Q: What surface does this nanobody cover?

A: It covers a mostly helical patch on a harpin HrpZ family protein from Nocardia, where hydrophobic side chains lie among charged ones. All structures and binding effects here are computed predictions, not measurements.

Q: Here are the sequences, each numbered sequentially rather than by an antibody scheme.

Target: MNYDDLVALNDPLEVGTRIAKAALDSQSDGTIESGEEREIAAKLVAWIIDQPPSVVPTPDDIARKSIELIIAEVTLTEITDKLRSGVMDRQERNRTEQGVRDAAEVMASKAKLSTTGATQAEITHAIQQGIEVLVDIYGGSS

Starting nanobody: DVQLQESGGGLVQAGGSLRLSCAASGSVSDFIVMGWWRQAPGKEREFVARIFINGGTQLADSVKGRFTISIDSAENTLALQMNRLKPEDTAVYYCFAQDLNKYWGQGTQVTVSS

Modelled complex:
């Protein structure tokens, strides 16, 4: 995608919609079910709306937020059995969920994206690598 | 790119204590997980303790109640406090950190004499 073309829209919600669609389409091979896609898109829109009026998120900010949300939500779905297993109490489940969300934010911030516009391959790699790492850390390894 | 350096290893009598430290060249707050693994002679490397980005900790059953893992943000170090040491704790202890990549330190020898 071309960030200069996106900035020219002067419409952060339209930018967000386009970037979210590109990021979700990078996972079109069945990783994300359609109900989950809609929830992720809604969370991104909420985040854009919640930004202070003086701070307009850039296309790069929105791309990284989209990657973060997909990593977090897919990871939490992938480890659902562990979270609900009965060997993990409520406090431990909450810590794990927050850990996944905090880690996803860090991973998205470190994703290697082209400064003029993230490519589909870059978005795909960042999401898939992030999910793999977090499922390994939180999902079953100890 | 990231470098980890352990310190604090040595020789100690059974029942004694040691504190290991691991200095990181990057900020400790940027890692998803940091921890300690150890390798005794003739054995595979095994998990000891790890601390997650949100402050949660896990310890191996063999060290629960005796070892404590912590991060010192002011010193930018990971620490392992080892109390009531046993001869079976003798090993090379490796600092570990992970972001998108995994990083290992060079290891520090801990020897617990009976």
């Amino acid at each position: 995608m071309n960030y200069d073309d996106l900035v020219a829209l002067n419409d952060p919600l339209e930018v967000g919609t386009r970037i979210a669609k590109a990021a979700l389409d990078s996972q079109s091979d069945g990783t994300i079910e359609s109900g989950e896609e809609r929830e992720i898109a809604a969370k991104l829109v909420a985040w854009i709306i919640d930004q202070p009026p003086s701070v307009v998120p850039t296309p790069d900010d929105i791309a990284r937020k989209s990657i973060e949300l997909i990593i977090a939500e897919v990871t939490l779905t992938e480890i659902t059995d562990k979270l609900r297993s009965g060997v993990m109490d409520r406090q431990e489940r909450n810590r794990t969920e927050q850990g996944v969300r905090d880690a996803a934010e860090v991973m998205a911030s470190k994703a290697k994206l082209s400064t003029t516009g993230a490519t589909q391959a870059e978005i795909t790699h960042a999401i898939q690598q992030g999910i793999e790492v977090l499922v390994d850390i939180y999902g079953g390894s100890s | 790119d990231v470098q980890l350096q352990e310190s604090g290893g040595g020789l100690v009598q059974a029942g004694g204590s040691l504190r290991l430290s691991c200095a990181a060249s990057g900020s400790v707050s940027d890692f998803i997980v940091m921890g300690w693994w150890r390798q005794a002679p003739g054995k595979e490397r095994e998990f000891v303790a790890r601390i997650f980005i949100n402050g949660g900790t896990q310890l191996a059953d063999s060290v629960k109640g005796r070892f404590t893992i912590s991060i010192d943000s002011a010193e930018n170090t990971l620490a392992l406090q080892m109390n009531r040491l046993k001869p079976e704790d003798t090993a090379v202890y490796y600092c570990f950190a992970q972001d998108l990549n995994k990083y290992w330190g060079q290891g520090t020898q801990v020897t617990v004499s009976s």

In the binder's CDR3, Q98 rests against target I137, and D99 forms a salt bridge with target K110. What do Q98M and D99L do together?

A: The pair is predicted to be harmful, so the starting design remains the parent, the best so far, on which each variant is built. No reliable pose emerges. Leucine cannot form the salt bridge, though either substitution could be responsible.

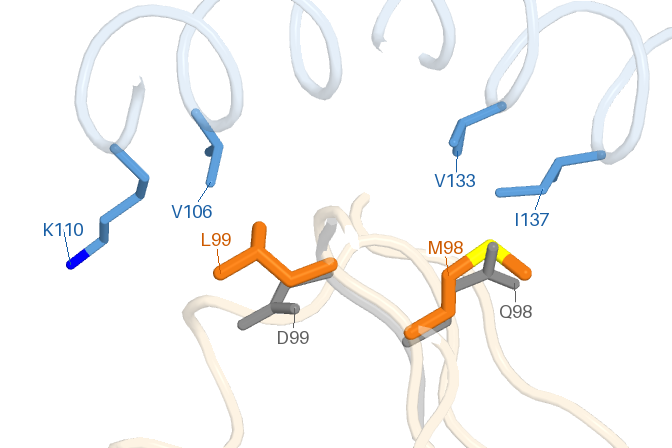
Q98M and D99L near target K110 and I137, with old side chains gray, new ones orange and target residues blue. In every panel, a dashed line is a polar contact in that particular model; only those that persist from model to model count as bonds in the text.

Q: CDR2's I53 touches target A103 and V106, while CDR3's N101 has no steady partner. What about I53L with N101E?

A: The predicted effect is neutral, and the parent stays. L53 shifts to target D102, and CDR3 gains packing against target K110 but loses it at I137, changes that may offset each other.

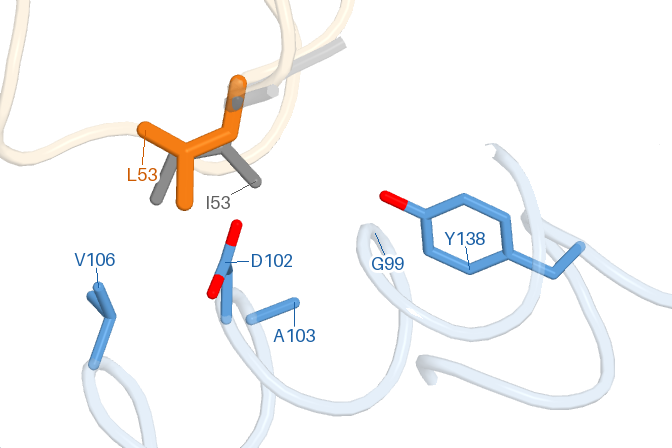
I53L beside target D102, A103 and V106.

Q: R50, in CDR2, only grazes target I137 and S141. How does R50I fare?

A: It is predicted to be harmful. The variant cannot be placed with confidence, and arginine's faint contacts do not explain the loss.

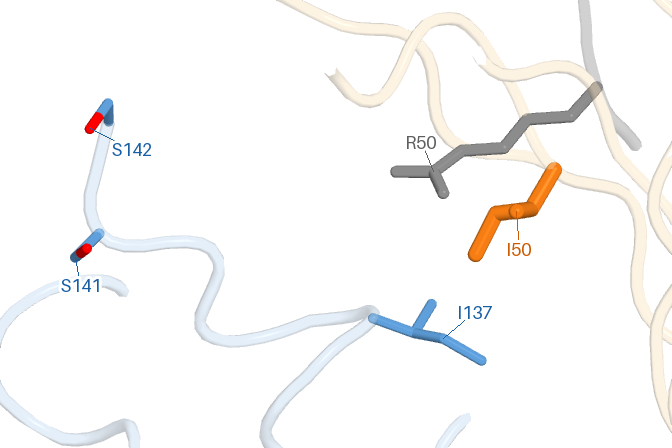
R50I near target I137, S141 and S142.

Q: In CDR1, D30 meets target K110 through packing and a backbone hydrogen bond, and I32 sits against target A103, M107, L134 and I137. What of D30E with I32F?

A: The predicted effect is strongly negative, with no dependable pose. Phenylalanine may be too bulky for that hydrophobic patch, but its effect cannot be separated from that of D30E.

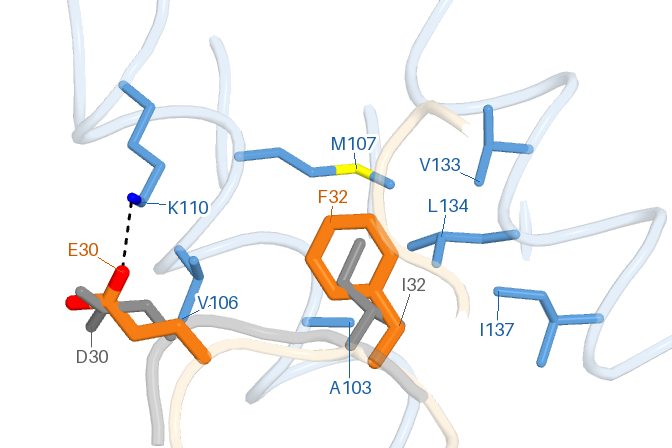
D30E and I32F with target A103, M107, K110, L134 and I137.

Q: Suppose I32M changes that same contact, while Q98L replaces the glutamine on target I137?

A: This variant is predicted to be very harmful. Its placement is uncertain, but the result suggests that hydrophobic character alone is not enough at these positions.

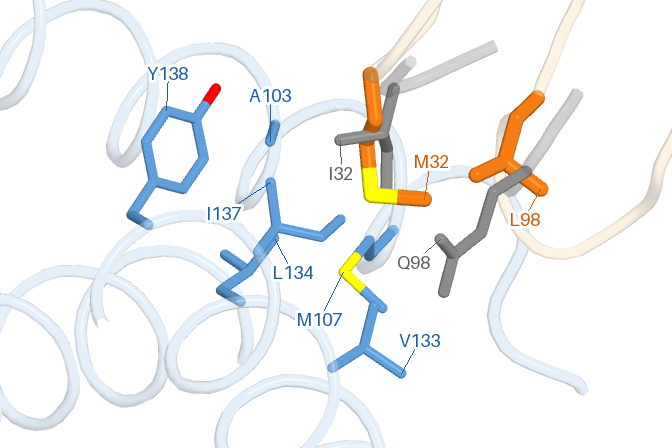
I32M and Q98L near target A103, M107, L134 and I137.

Q: And R50K, at the edge of target I137 and S141?

A: R50K is predicted to be helpful and joins the parent. K50 merely brushes target S142, so contacts offer little explanation. Given the result with isoleucine, a flexible, positive side chain slimmer than arginine may suit this position.

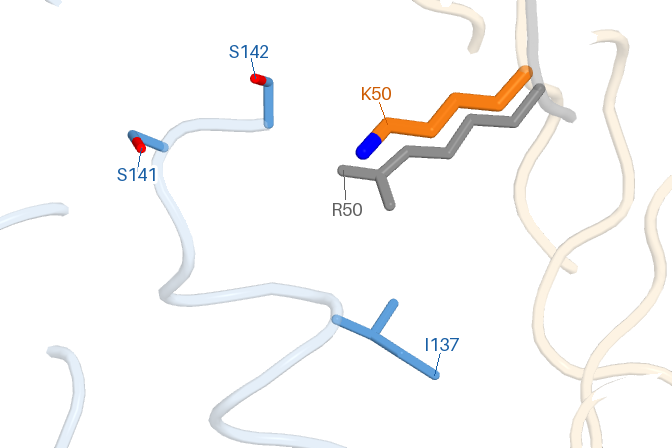
R50K beside target I137, S141 and S142.

Q: Binder D30 hydrogen-bonds to target K110, and CDR3's K102 skims target D136. What follows from D30Q with K102H?

A: The predicted effect is negative. Q30 only grazes target V106 and K110, and H102 has no lasting contact. Removing either charge might weaken an attraction to the target.

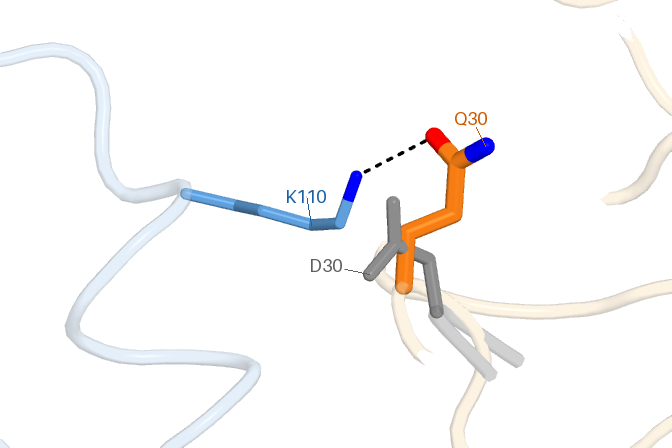
D30Q next to target K110.

Q: CDR3's L100 lies against target M107 and Q129, and its Q98 against target I137. What about Q98M with L100M?

A: Together they are predicted to be very harmful, and no convincing pose appears. Q98M recurs from an earlier losing variant, but neither isolates it.

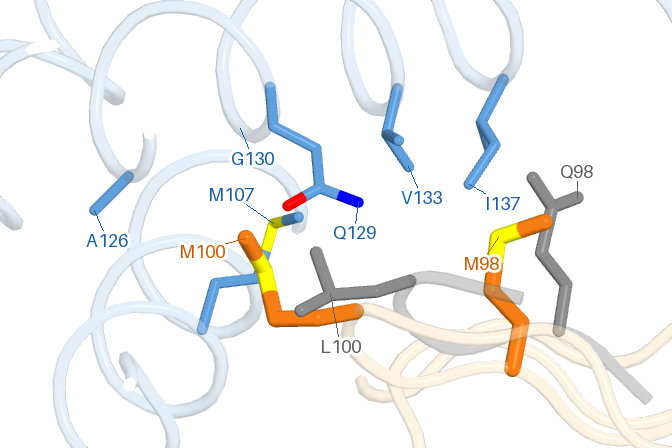
Q98M and L100M near target M107, Q129 and I137.

Q: CDR2's N54 hydrogen-bonds to the backbone of target R95 and touches target G99. What does N54T do?

A: Its predicted effect is strongly negative. No pose is reliable, but the shorter, branched threonine plausibly cannot reproduce asparagine's hydrogen bond.

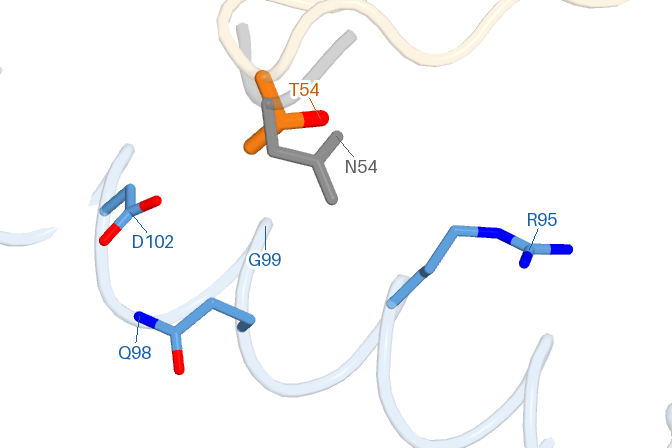
N54T beside target R95, G99 and D102.

Q: How about D30N alone, at the backbone hydrogen bond to target K110?

A: It is predicted to be harmless, though it is not carried forward. N30 makes only glancing contact with target V106 and K110, suggesting that the bond is dispensable.

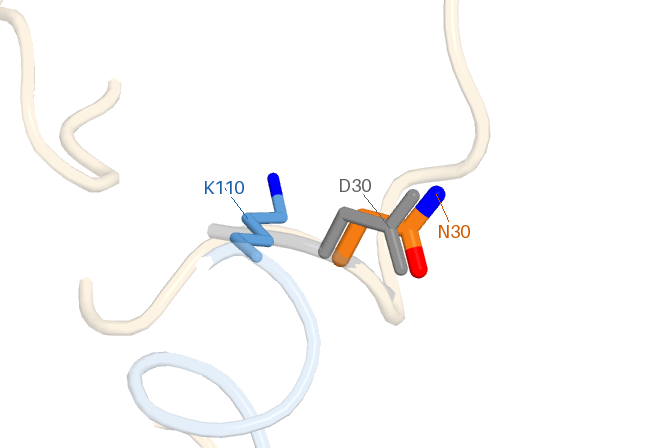
D30N next to target K110.

Q: CDR2's G56 scarcely reaches target R95, and binder L100 rests on target M107 and Q129. What happens with G56F and L100Y?

A: The predicted effect is strongly positive, and both enter the parent. F56 lies against target R95. Y100 hydrogen-bonds to the backbones of target M107 and A126, packing against both and against K110, Q129 and G130, while binder D30 loses its hydrogen bond. The rings probably fill unused space, with tyrosine's hydroxyl adding an anchor, but their separate contributions are unknown.

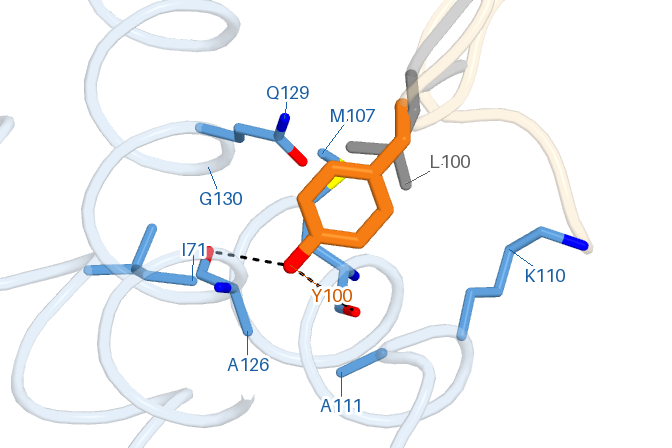
L100Y among target M107, K110, A126, Q129 and G130.

Q: What if N54Y replaces the asparagine bonded to target R95's backbone?

A: That is predicted to be very harmful. Y54 still touches target G99, but the hydrogen bond disappears, as does binder I53's contact with target D102. As with threonine, the likely problem is losing asparagine's precise geometry.

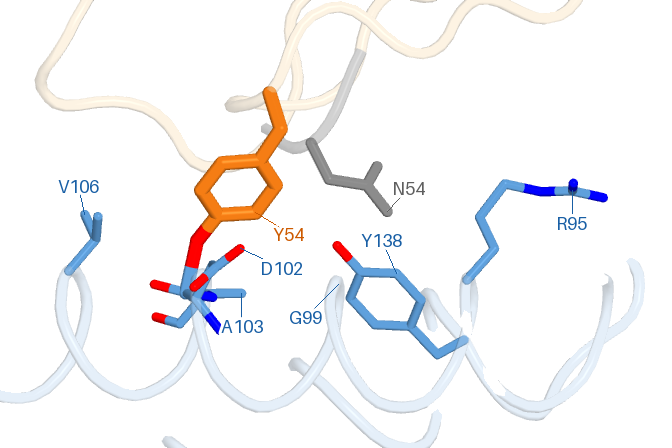
N54Y near target R95, G99 and D102.

Q: In this parent, I53 touches target D102, A103 and V106, and binder Q98 still meets target I137. How do I53L and Q98V fare?

A: Their predicted effect is strongly negative. L53 keeps target D102 and V106, and V98 keeps I137. Despite some new contacts elsewhere, target K110 loses its salt bridge with binder D99 and its packing with Y100. Since I53L is tolerated in an earlier variant, Q98V is the likelier cause, perhaps by rearranging CDR3.

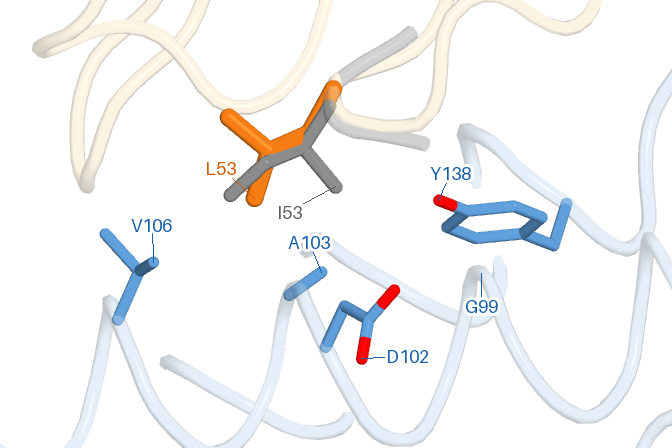
I53L with target D102, A103 and V106.

Q: CDR1's V33 lightly brushes target I137. What does V33F change?

A: It is predicted to be harmless, and the parent stands. F33 settles against target I137 and neighboring CDR1 residues gain contacts, but binder I53 loses target A103, possibly cancelling the benefit.

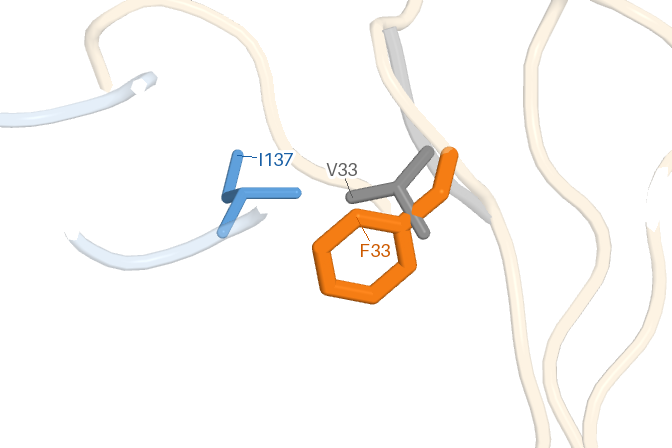
V33F beside target I137.

Q: Binder I32 now contacts target A103, V106, M107 and I137, and N54 bonds to target R95. What about I32L with N54Y?

A: The combination is predicted to be very harmful. L32 keeps the same partners, while Y54 moves to target D102 without the backbone bond. Binder D99 loses its salt bridge, although binder D30 and K102 gain their own. N54Y, damaging by itself, could account for the result.

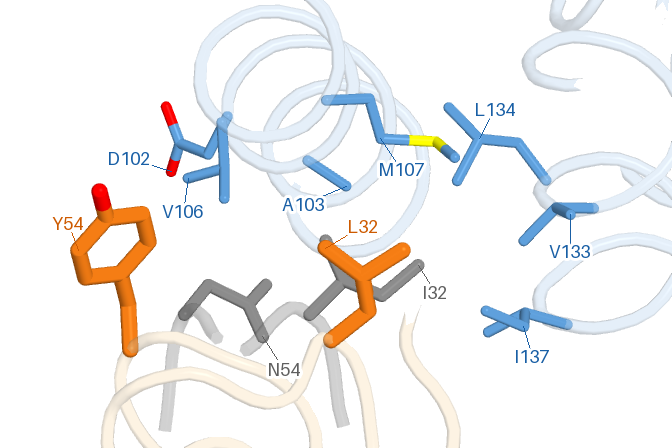
I32L and N54Y near target D102, A103, V106, M107 and I137.

Q: Binder F56 lies against target R95. How does F56K fare?

A: It is predicted to be harmful, so the parent keeps phenylalanine. K56 forms a salt bridge with target E92, and CDR1 gains contacts, but the packing against target R95 is gone. A ring probably suits that arginine better than another positive charge does.

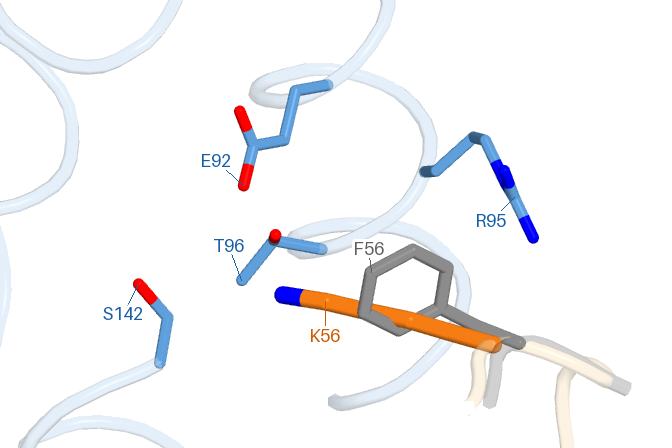
F56K near target E92 and R95.

Q: Binder Q98 leans on target I137, and Y100 bonds to target M107 and A126. What do Q98Y and Y100L do?

A: The predicted effect is strongly negative, and the pose is unresolved. Leucine lacks tyrosine's hydroxyl, and a ring at position 98 may not fit, so both could contribute.

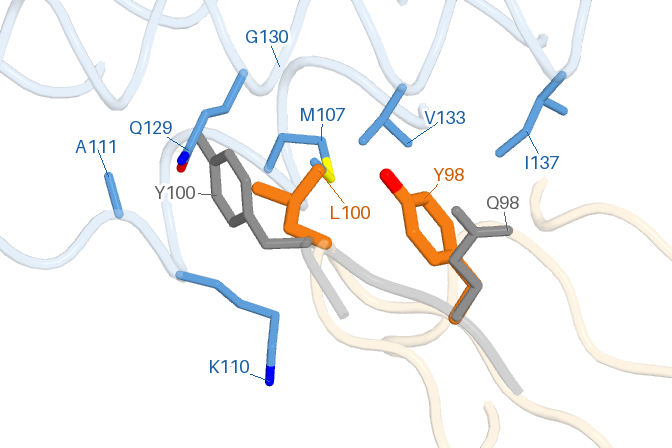
Q98Y and Y100L, laid onto the parent's pose, near target M107, K110, Q129 and I137.

Q: With binder I32 on target A103, V106, M107 and I137, and V33 just reaching I137, what about I32V plus V33F?

A: This pair is predicted to be helpful, and both are kept. V32 trades target V106 for L134, F33 presses against target I137, and binder D30 regains its backbone hydrogen bond. Because V33F alone is neutral, the smaller valine seems to matter, either by itself or by making room for the ring.

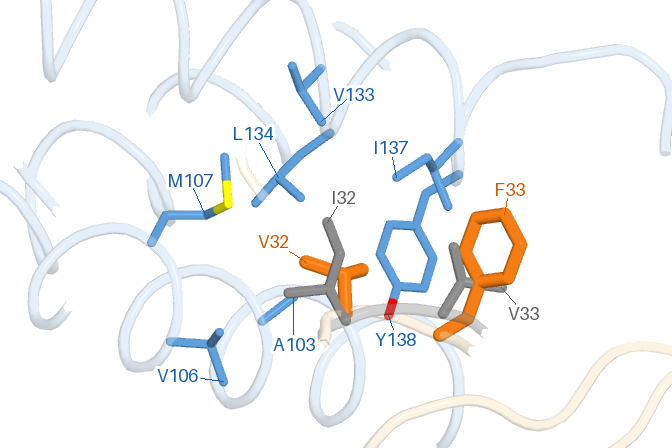
I32V and V33F among target A103, V106, M107, L134 and I137.

Q: Which design is best overall?

A: The one carrying I32V, V33F, R50K, G56F and L100Y. Their combined predicted effect is strongly positive relative to the start, and the interface is modelled with confidence.

Its sequence is: DVQLQESGGGLVQAGGSLRLSCAASGSVSDFVFMGWWRQAPGKEREFVAKIFINGFTQLADSVKGRFTISIDSAENTLALQMNRLKPEDTAVYYCFAQDYNKYWGQGTQVTVSS

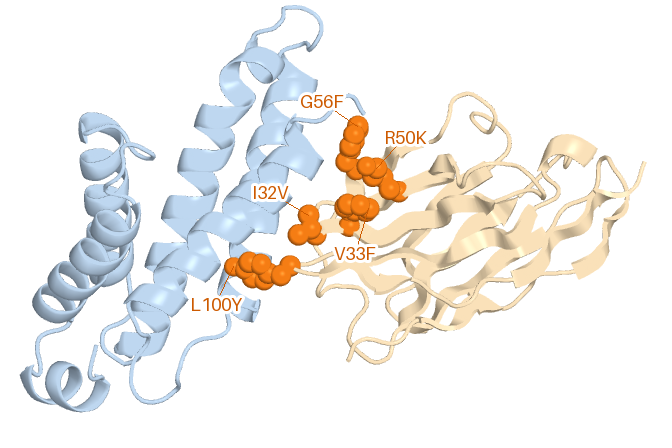
The whole final complex, with the target pale blue, the binder pale orange and side chains that differ from the start as orange spheres.

Q: So what does this target want from a binder?

A: The predictions favor a compact hydrophobic residue at binder position 32, facing target A103, M107, L134 and I137, with phenylalanine alongside at 33. They favor aromatics at 56 and 100: phenylalanine against target R95, and tyrosine reaching the target backbone at M107 and A126. Lysine is preferred at 50.

They also favor keeping binder N54 for its backbone hydrogen bond, with F52 on target Y138, I53 on target D102 and V106, and D99 paired with target K110. The things to avoid are threonine or tyrosine at 54, isoleucine at 50, lysine at 56 and, more tentatively, larger residues at 32 or replacements for binder Q98. Every variant altering that glutamine is predicted to be harmful, though each also carries another substitution.